# Fitting a nanobody to a putative LytTR family protein

The site on this putative LytTR family DNA-binding protein from Flavihumibacter petaseus posed a mixed chemical problem. Its nonpolar side chains lay among acidic and basic ones, so a binder had to cover greasy surface without stranding a charge. The starting design was a 125-residue nanobody (VHH).

Target sequence: MENETIMQIDQIWVRKRGSLIPVPVMAIQYISVVNQHCMIHAGEFTLQVRYNLGTLQEWLPNDVFFRVHRKYVVNAKFVTTLRRNSVNIGEMQFPLSRANRRRLFEVLSQNRIGRRRRKASKPGLGA

Starting nanobody: QVQLVESGGGVVQPGRSLRLSCAASGSTSGIILMGWYRQAPGKQRELVASILTRNGNTNYADSVKGRFTISRDNSKNTMYLQMNSLKPEDTAVYYCYAWGSSSGIYSSDSVGFYWGQGTQVTVSS

Backbone model:
Amino acid sequence: MENETIMQIDQIWVRKRGSLIPVPVMAIQYISVVNQHCMIHAGEFTLQVRYNLGTLQEWLPNDVFFRVHRKYVVNAKFVTTLRRNSVNIGEMQFPLSRANRRRLFEVLSQNRIGRRRRKASKPGLGA
Amino acid sequence: QVQLVESGGGVVQPGRSLRLSCAASGSTSGIILMGWYRQAPGKQRELVASILTRNGNTNYADSVKGRFTISRDNSKNTMYLQMNSLKPEDTAVYYCYAWGSSSGIYSSDSVGFYWGQGTQVTVSS
């Protein structure tokens, strides 16, 4: 009954001036809402799409793209720094609520593979 | 105007390694993303790995994470896929791709995919 492949897409199609432009999902670093328009940011390209942010988020892998703010969805695979109230993709900084931080932290921690867990020797609480 | 040529495929035993290369030529200054797809017989094509050309950000399919490494030599316009710990399920035709503008002008009218011809990787005893 597992159908995880149904939720996986590798590109989206953006309509512009009568053309359909394929945008690889992996090129999308983040999605923003600016002046009521939903904008996809892929490398140096910013593309306006006709879908609202919620609809786009439903089509994108939900273990990769995370809503960090009412106006921003970020691709966790490109996150470079997770801070208390913000998240970075390189030098781009995004506001991050506490509710959204926990989910993003869990994903980043699970996929941080270089190091397993140093939990084998659990110290006390403090320092 | 962008041409991609893969090389490095072959037949190897499980647990071994291969390195694929993808040489880009033509008007390559507008390429933003490069990467690899693969397709096994009777299966849907699968994104394997990608790399942004300007900042080196990478992405991997979960099935290859920790085993495959994508890299790029900007001076040679060549992208590599180092494939370690190969498994029979990695058997597929591997296609390099690029996404961006062939004219060096970044606009939605000039942006698109460019594909290589593919190189076969077969992992079997």

All structures and binding outcomes here came from computer prediction, not measurement. Numbering runs sequentially along each chain and follows no antibody scheme. Each step made replacements in the template, the best nanobody up to that point.

## Step 1: W99→A + S108→I

With the template as the baseline, W99→A + S108→I in CDR3 sharply lowered predicted affinity. The binder's W99 had hydrogen-bonded to the backbone of target P22 and covered V23, P24, A42 and F45, while S108 had rested against target K16. The variant had no reliable docking arrangement. Losing the large indole was the likelier cause, though the pair was not separated.

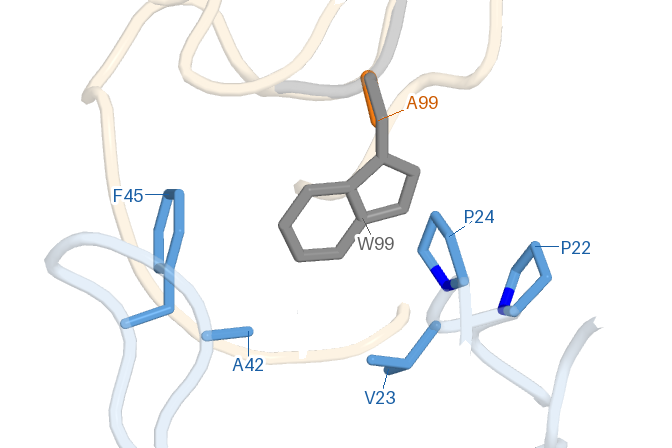
W99→A, laid onto the earlier pose by target P22, V23, P24, A42 and F45, with the old side chain gray, the new one orange and the target's residues blue. The close-ups each come from a single predicted structure, whose polar contacts are dashed; some don't hold up in repeat predictions, and the text doesn't count them.

## Step 2: I32→F + V111→P

When I32→F + V111→P was modeled, the complex was stabilized. In CDR1, I32 had touched target F45, whereas the larger phenylalanine reached A27, Q29, G43 and F78. In CDR3, proline kept valine's contact with target F45. The pose shifted, taking the binder's W99 off F45 and giving its N57 a hydrogen bond to the target's K77 backbone. Broader coverage and a stiffer loop may both have helped, and the pair entered the template.

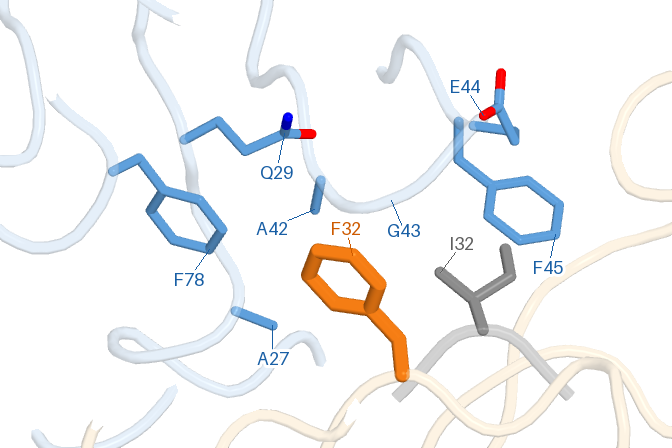
I32→F among target A27, Q29, G43, F45 and F78.

## Step 3: R54→H + N55→D

R54→H + N55→D in CDR2 amounted to a neutral change for predicted binding, and the template stood. Histidine traded arginine's salt bridge with target E44 for contact with F78. Aspartate, lacking asparagine's amide donor, lost the hydrogen bond to the target's K77 backbone. Either those polar links were worth little or the new contact offset them.

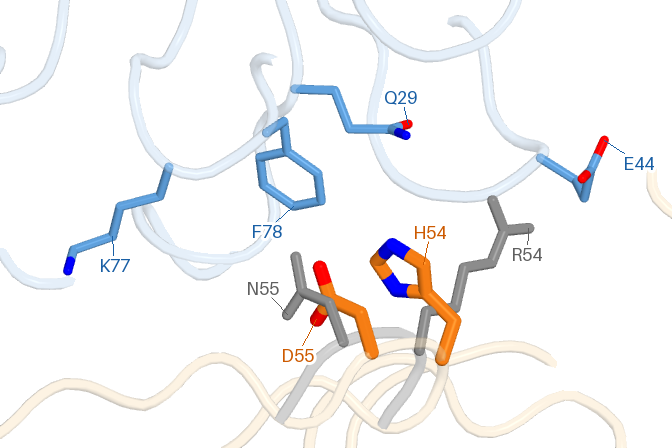
R54→H + N55→D near target Q29, E44, K77 and F78.

## Step 4: N57→E + F113→L

Relative to the template, N57→E + F113→L raised predicted affinity. In CDR2, glutamate lay against target K77 in place of asparagine's backbone hydrogen bond. In CDR3, leucine kept target P22 but gave up phenylalanine's contact with P24. An acid beside a lysine was plausibly favorable, although no salt bridge appeared and neither replacement was tested alone. Both were carried forward.

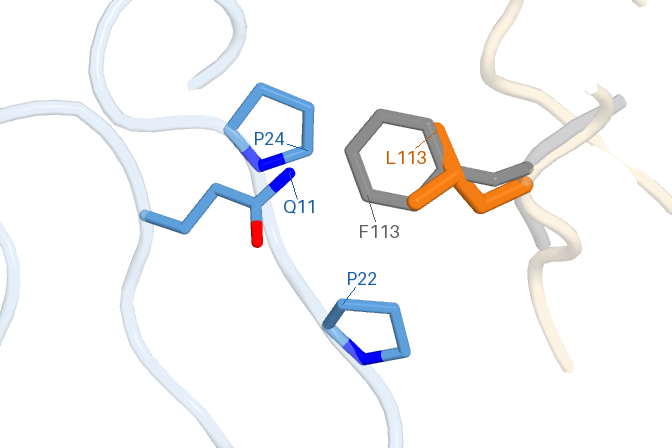
F113→L beside target Q11, P22 and P24.

## Step 5: N55→K + D109→E

Modeling N55→K + D109→E destabilized the complex. The binder's D109, in CDR3, had formed salt bridges with target K16 and R17 and a backbone hydrogen bond to K16. Glutamate kept the charge but only grazed K16 and F45, suggesting that reach mattered too. Lysine at binder position 55 lost the hydrogen bond to target K77 and brought a like charge near it. The pair was dropped.

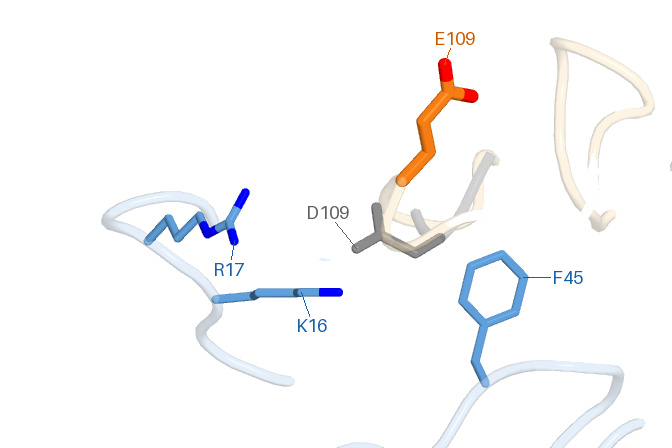
D109→E near target K16, R17 and F45.

## Step 6: F32→L + G100→Q

F32→L + G100→Q was a major downgrade to predicted binding, with no dependable pose, and was discarded. Leucine removed the ring that had spanned target A27, Q29, G43 and F78. Glutamine added bulk in CDR3 where glycine had merely brushed target F45. Lost coverage, a disturbed loop or both could have been responsible.

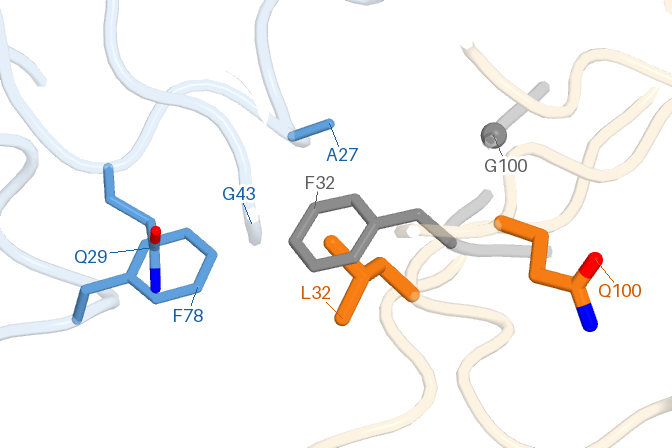
F32→L + G100→Q with target A27, Q29, G43 and F78.

## Step 7: F32→T + N55→Y

Against the template, F32→T + N55→Y greatly reduced predicted affinity. Small, polar threonine touched only target E44, abandoning the phenylalanine's patch, and tyrosine found no lasting partner in place of the target's K77 backbone. The pose moved and the binder's E57 left K77. Since position 55 had lost its bond harmlessly in step 3, the missing ring seemed the stronger suspect. Neither replacement was kept.

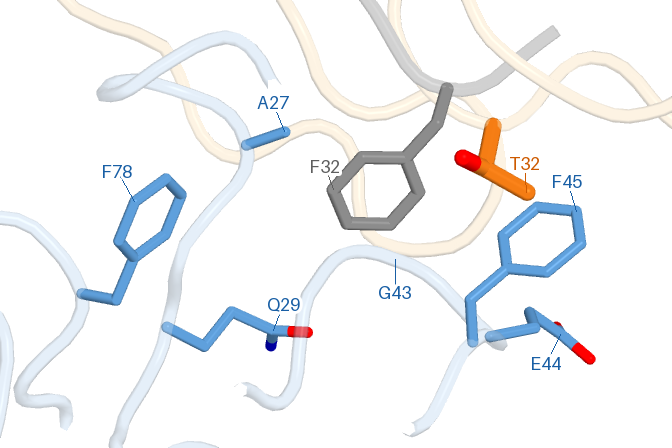
F32→T near target A27, Q29, G43, E44 and F78.

## Step 8: E57→S + P111→A

When E57→S + P111→A was modeled, the complex was strongly destabilized, so the template was unchanged. Serine removed the acid and hardly reached target K77. Proline, by now touching both target I21 and F45, gave way to an alanine that held only F45. The binder's W99 returned to F45 and its F32 lost Q29, hinting at a wider resettling of the loops.

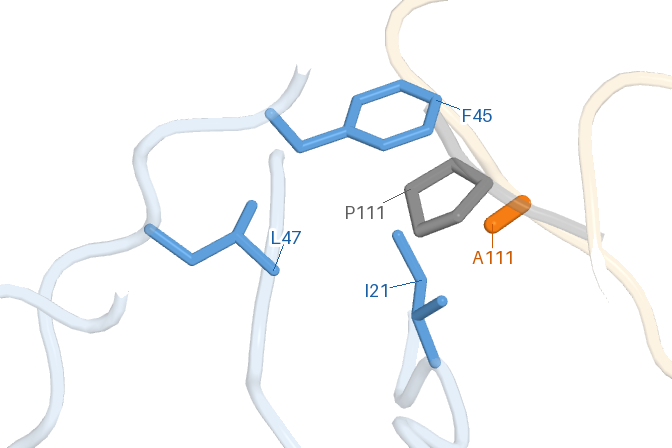
P111→A beside target I21, F45 and L47.

## Step 9: S110→K + P111→V

S110→K + P111→V in CDR3 was a steep downgrade in predicted binding and was rejected. Serine had skimmed target F45, while lysine made no persistent contact. Valine preserved both of proline's partners, target I21 and F45, although the binder's L33 lost A27 and W99 again moved onto F45. Local contacts thus explained little. Proline's backbone restraint may have mattered, or the added charge may have been unwelcome near target K16.

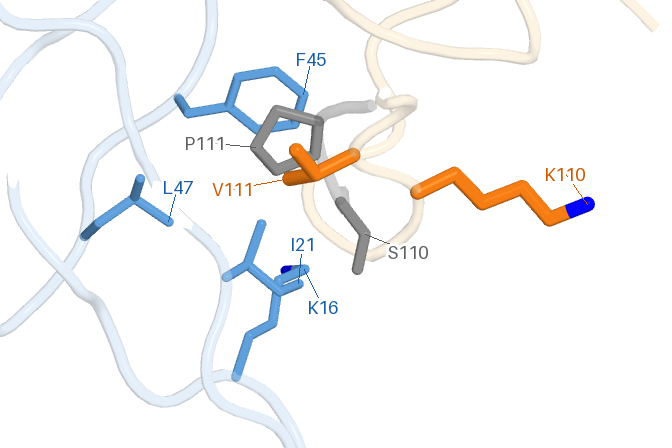
S110→K + P111→V near target K16, I21, F45 and L47.

## Step 10: N55→D + D109→N

Compared with the template, N55→D + D109→N lowered predicted affinity substantially. Asparagine at 109 retained the backbone hydrogen bond to target K16 but, being neutral, lost the salt bridges to K16 and R17. Aspartate at 55 again disengaged, and the binder's R54 lost target E44. Because N55→D had been tolerated within step 3, the missing charge at 109 was the more probable cause. The template stayed.

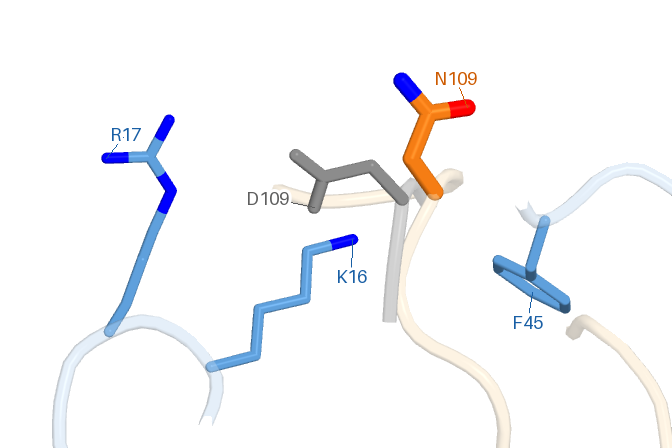
D109→N near target K16, R17 and F45.

## Step 11: W99→F

With W99→F alone, the modeled complex was heavily destabilized. Phenylalanine still covered target V23, P24 and A27, but lost A42 and had no NH to donate to the P22 backbone. The binder's F32 also gained A42 while losing Q29 and F78. An aromatic ring was apparently insufficient without the indole's size or hydrogen bond, and tryptophan was retained.

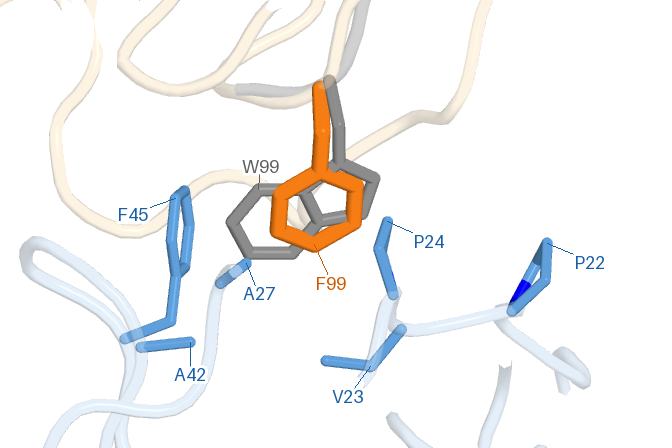
W99→F against target P22, V23, P24, A27 and A42.

## Step 12: S101→G

S101→G in CDR3 counted as neutral for predicted binding. Serine had leaned on target F45, and glycine scarcely met it. That small contact appeared to contribute little, but with nothing gained the template kept serine.

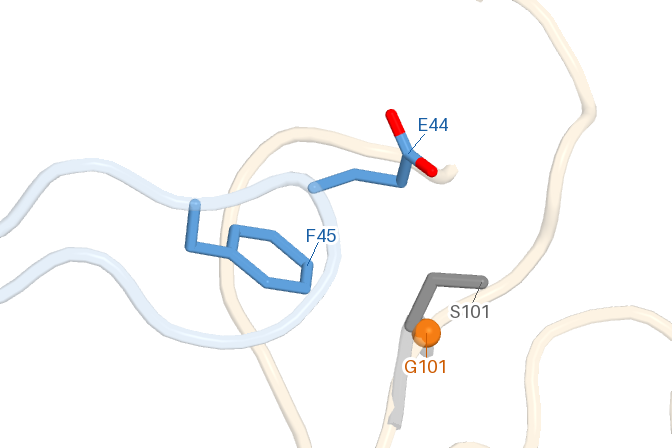
S101→G beside target E44 and F45.

## Step 13: L52→Y

Taking the template as the baseline, L52→Y in CDR2 raised predicted affinity. Leucine had touched only target F78. Tyrosine lay against M26, K77 and F78 and hydrogen-bonded to N75 and the M26 backbone. Elsewhere, the binder's framework R45 gained a salt bridge with target D10, and its R54 reached G43. A ring tipped with a hydroxyl seemed well matched to this partly polar patch, and tyrosine joined the template.

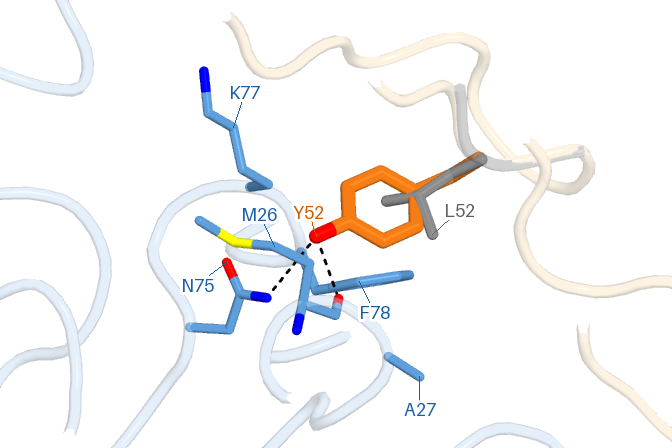
L52→Y among target M26, A27, N75, K77 and F78.

## Step 14: L113→M

When L113→M was modeled, the complex was essentially unaffected, and leucine stayed. Flexible methionine added target P24 to the existing P22 contact, while the binder's R45 lost a hydrogen bond to target Q11. Phenylalanine had also reached P24 before step 4, so touching it from this position brought no evident benefit.

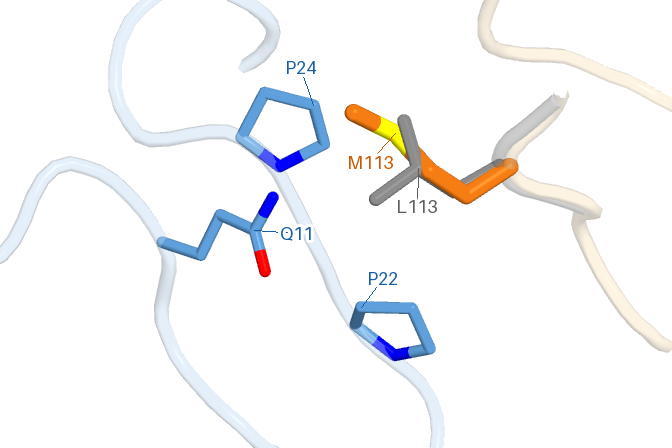
L113→M beside target Q11, P22 and P24.

## Step 15: G100→T

G100→T was a severe downgrade to predicted binding and was not adopted. Glycine had made only a glancing contact with target F45, yet threonine left no trustworthy pose, as in the variant carrying glutamine here. Contacts did not explain this. CDR3 may have needed glycine's backbone freedom, or its lack of bulk, next to the binder's W99.

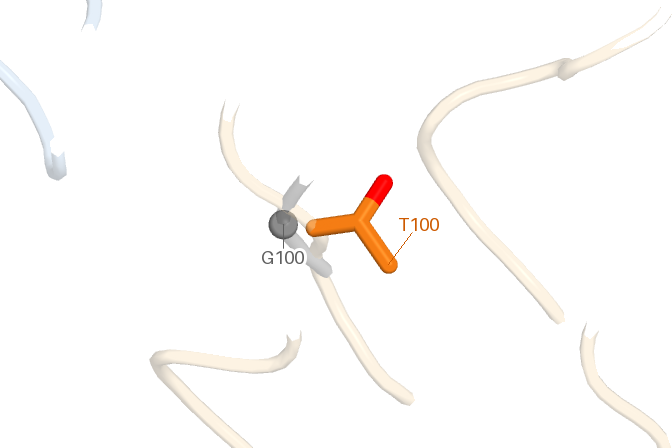
G100→T, laid onto the earlier pose, with no target residue close enough to be drawn.

## Step 16: F32→I + Y52→L

From the template's baseline, F32→I + Y52→L lowered predicted affinity. These returns to the starting residues left isoleucine touching only target G43, and leucine only F78, without tyrosine's hydrogen bonds. The binder's R45 also lost target D10 and Q11. The result agreed with step 13 but did not isolate position 32. Both rings were kept.

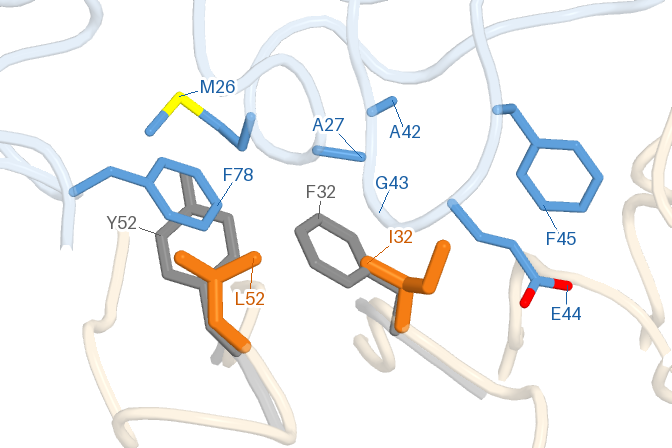
F32→I + Y52→L near target M26, A27, G43 and F78.

## Step 17: R54→K + P111→A

Modeling R54→K + P111→A destabilized the complex, and the pair was set aside. Lysine lost arginine's contacts with target G43 and E44 and only brushed Q29. Alanine again lost target I21, while the binder's W99 settled on F45 and its D109 lost the backbone hydrogen bond to K16. As the E44 salt bridge had been expendable in step 3, removing proline was the likelier cause.

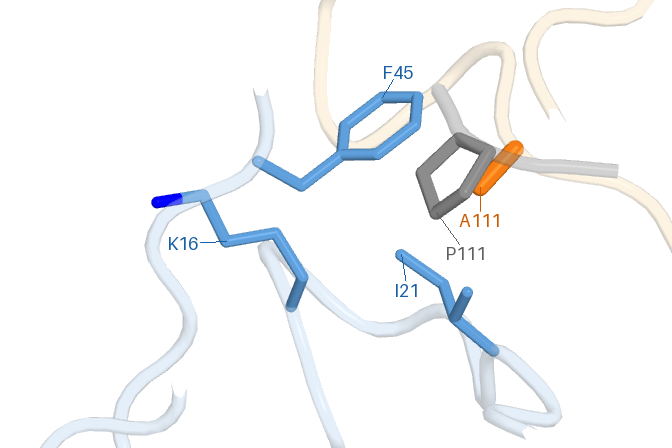
P111→A near target K16, I21 and F45.

## The resulting design and what the target favors

The best design was the template from step 13, carrying I32→F + L52→Y + N57→E + V111→P + F113→L. Its interface was modeled with confidence, and it was predicted to bind far better than the start.

Final nanobody: QVQLVESGGGVVQPGRSLRLSCAASGSTSGIFLMGWYRQAPGKQRELVASIYTRNGETNYADSVKGRFTISRDNSKNTMYLQMNSLKPEDTAVYYCYAWGSSSGIYSSDSPGLYWGQGTQVTVSS

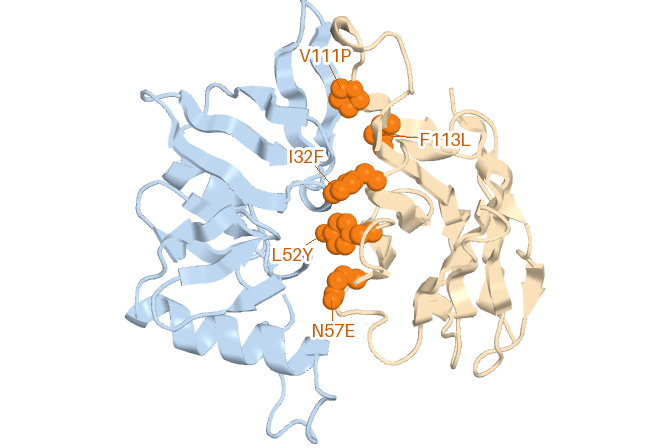
The whole final complex, with the target pale blue, the binder pale orange and the side chains that differ from the start as orange spheres.

The predictions favored three aromatic residues on the binder, two of which also made hydrogen bonds. W99 covered the target's V23, P24, A27 and A42 while bonding to the P22 backbone, and Y52 joined packing around target F78 with bonds to M26 and N75. Single replacements supported both. F32, spanning target A27, Q29, G43 and F78, was supported only by paired changes.

In the binder's CDR3, the models favored glycine at 100 and, less directly, proline at 111 against target I21 and F45. Acids were preferred near the target's basic residues, with E57 beside K77 and D109 beside K16. That evidence also came from pairs, and D109 kept only its backbone hydrogen bond in the final model. The binder's L33 and framework Y37 and R45 contributed contacts but were never varied.

Binder position 101 accepted glycine, 113 accepted leucine or methionine, and 54 and 55 tolerated one joint change. The predictions argued against shrinking the three aromatic residues, adding a side chain at 100, removing the proline at 111, or lengthening or neutralizing the aspartate at 109.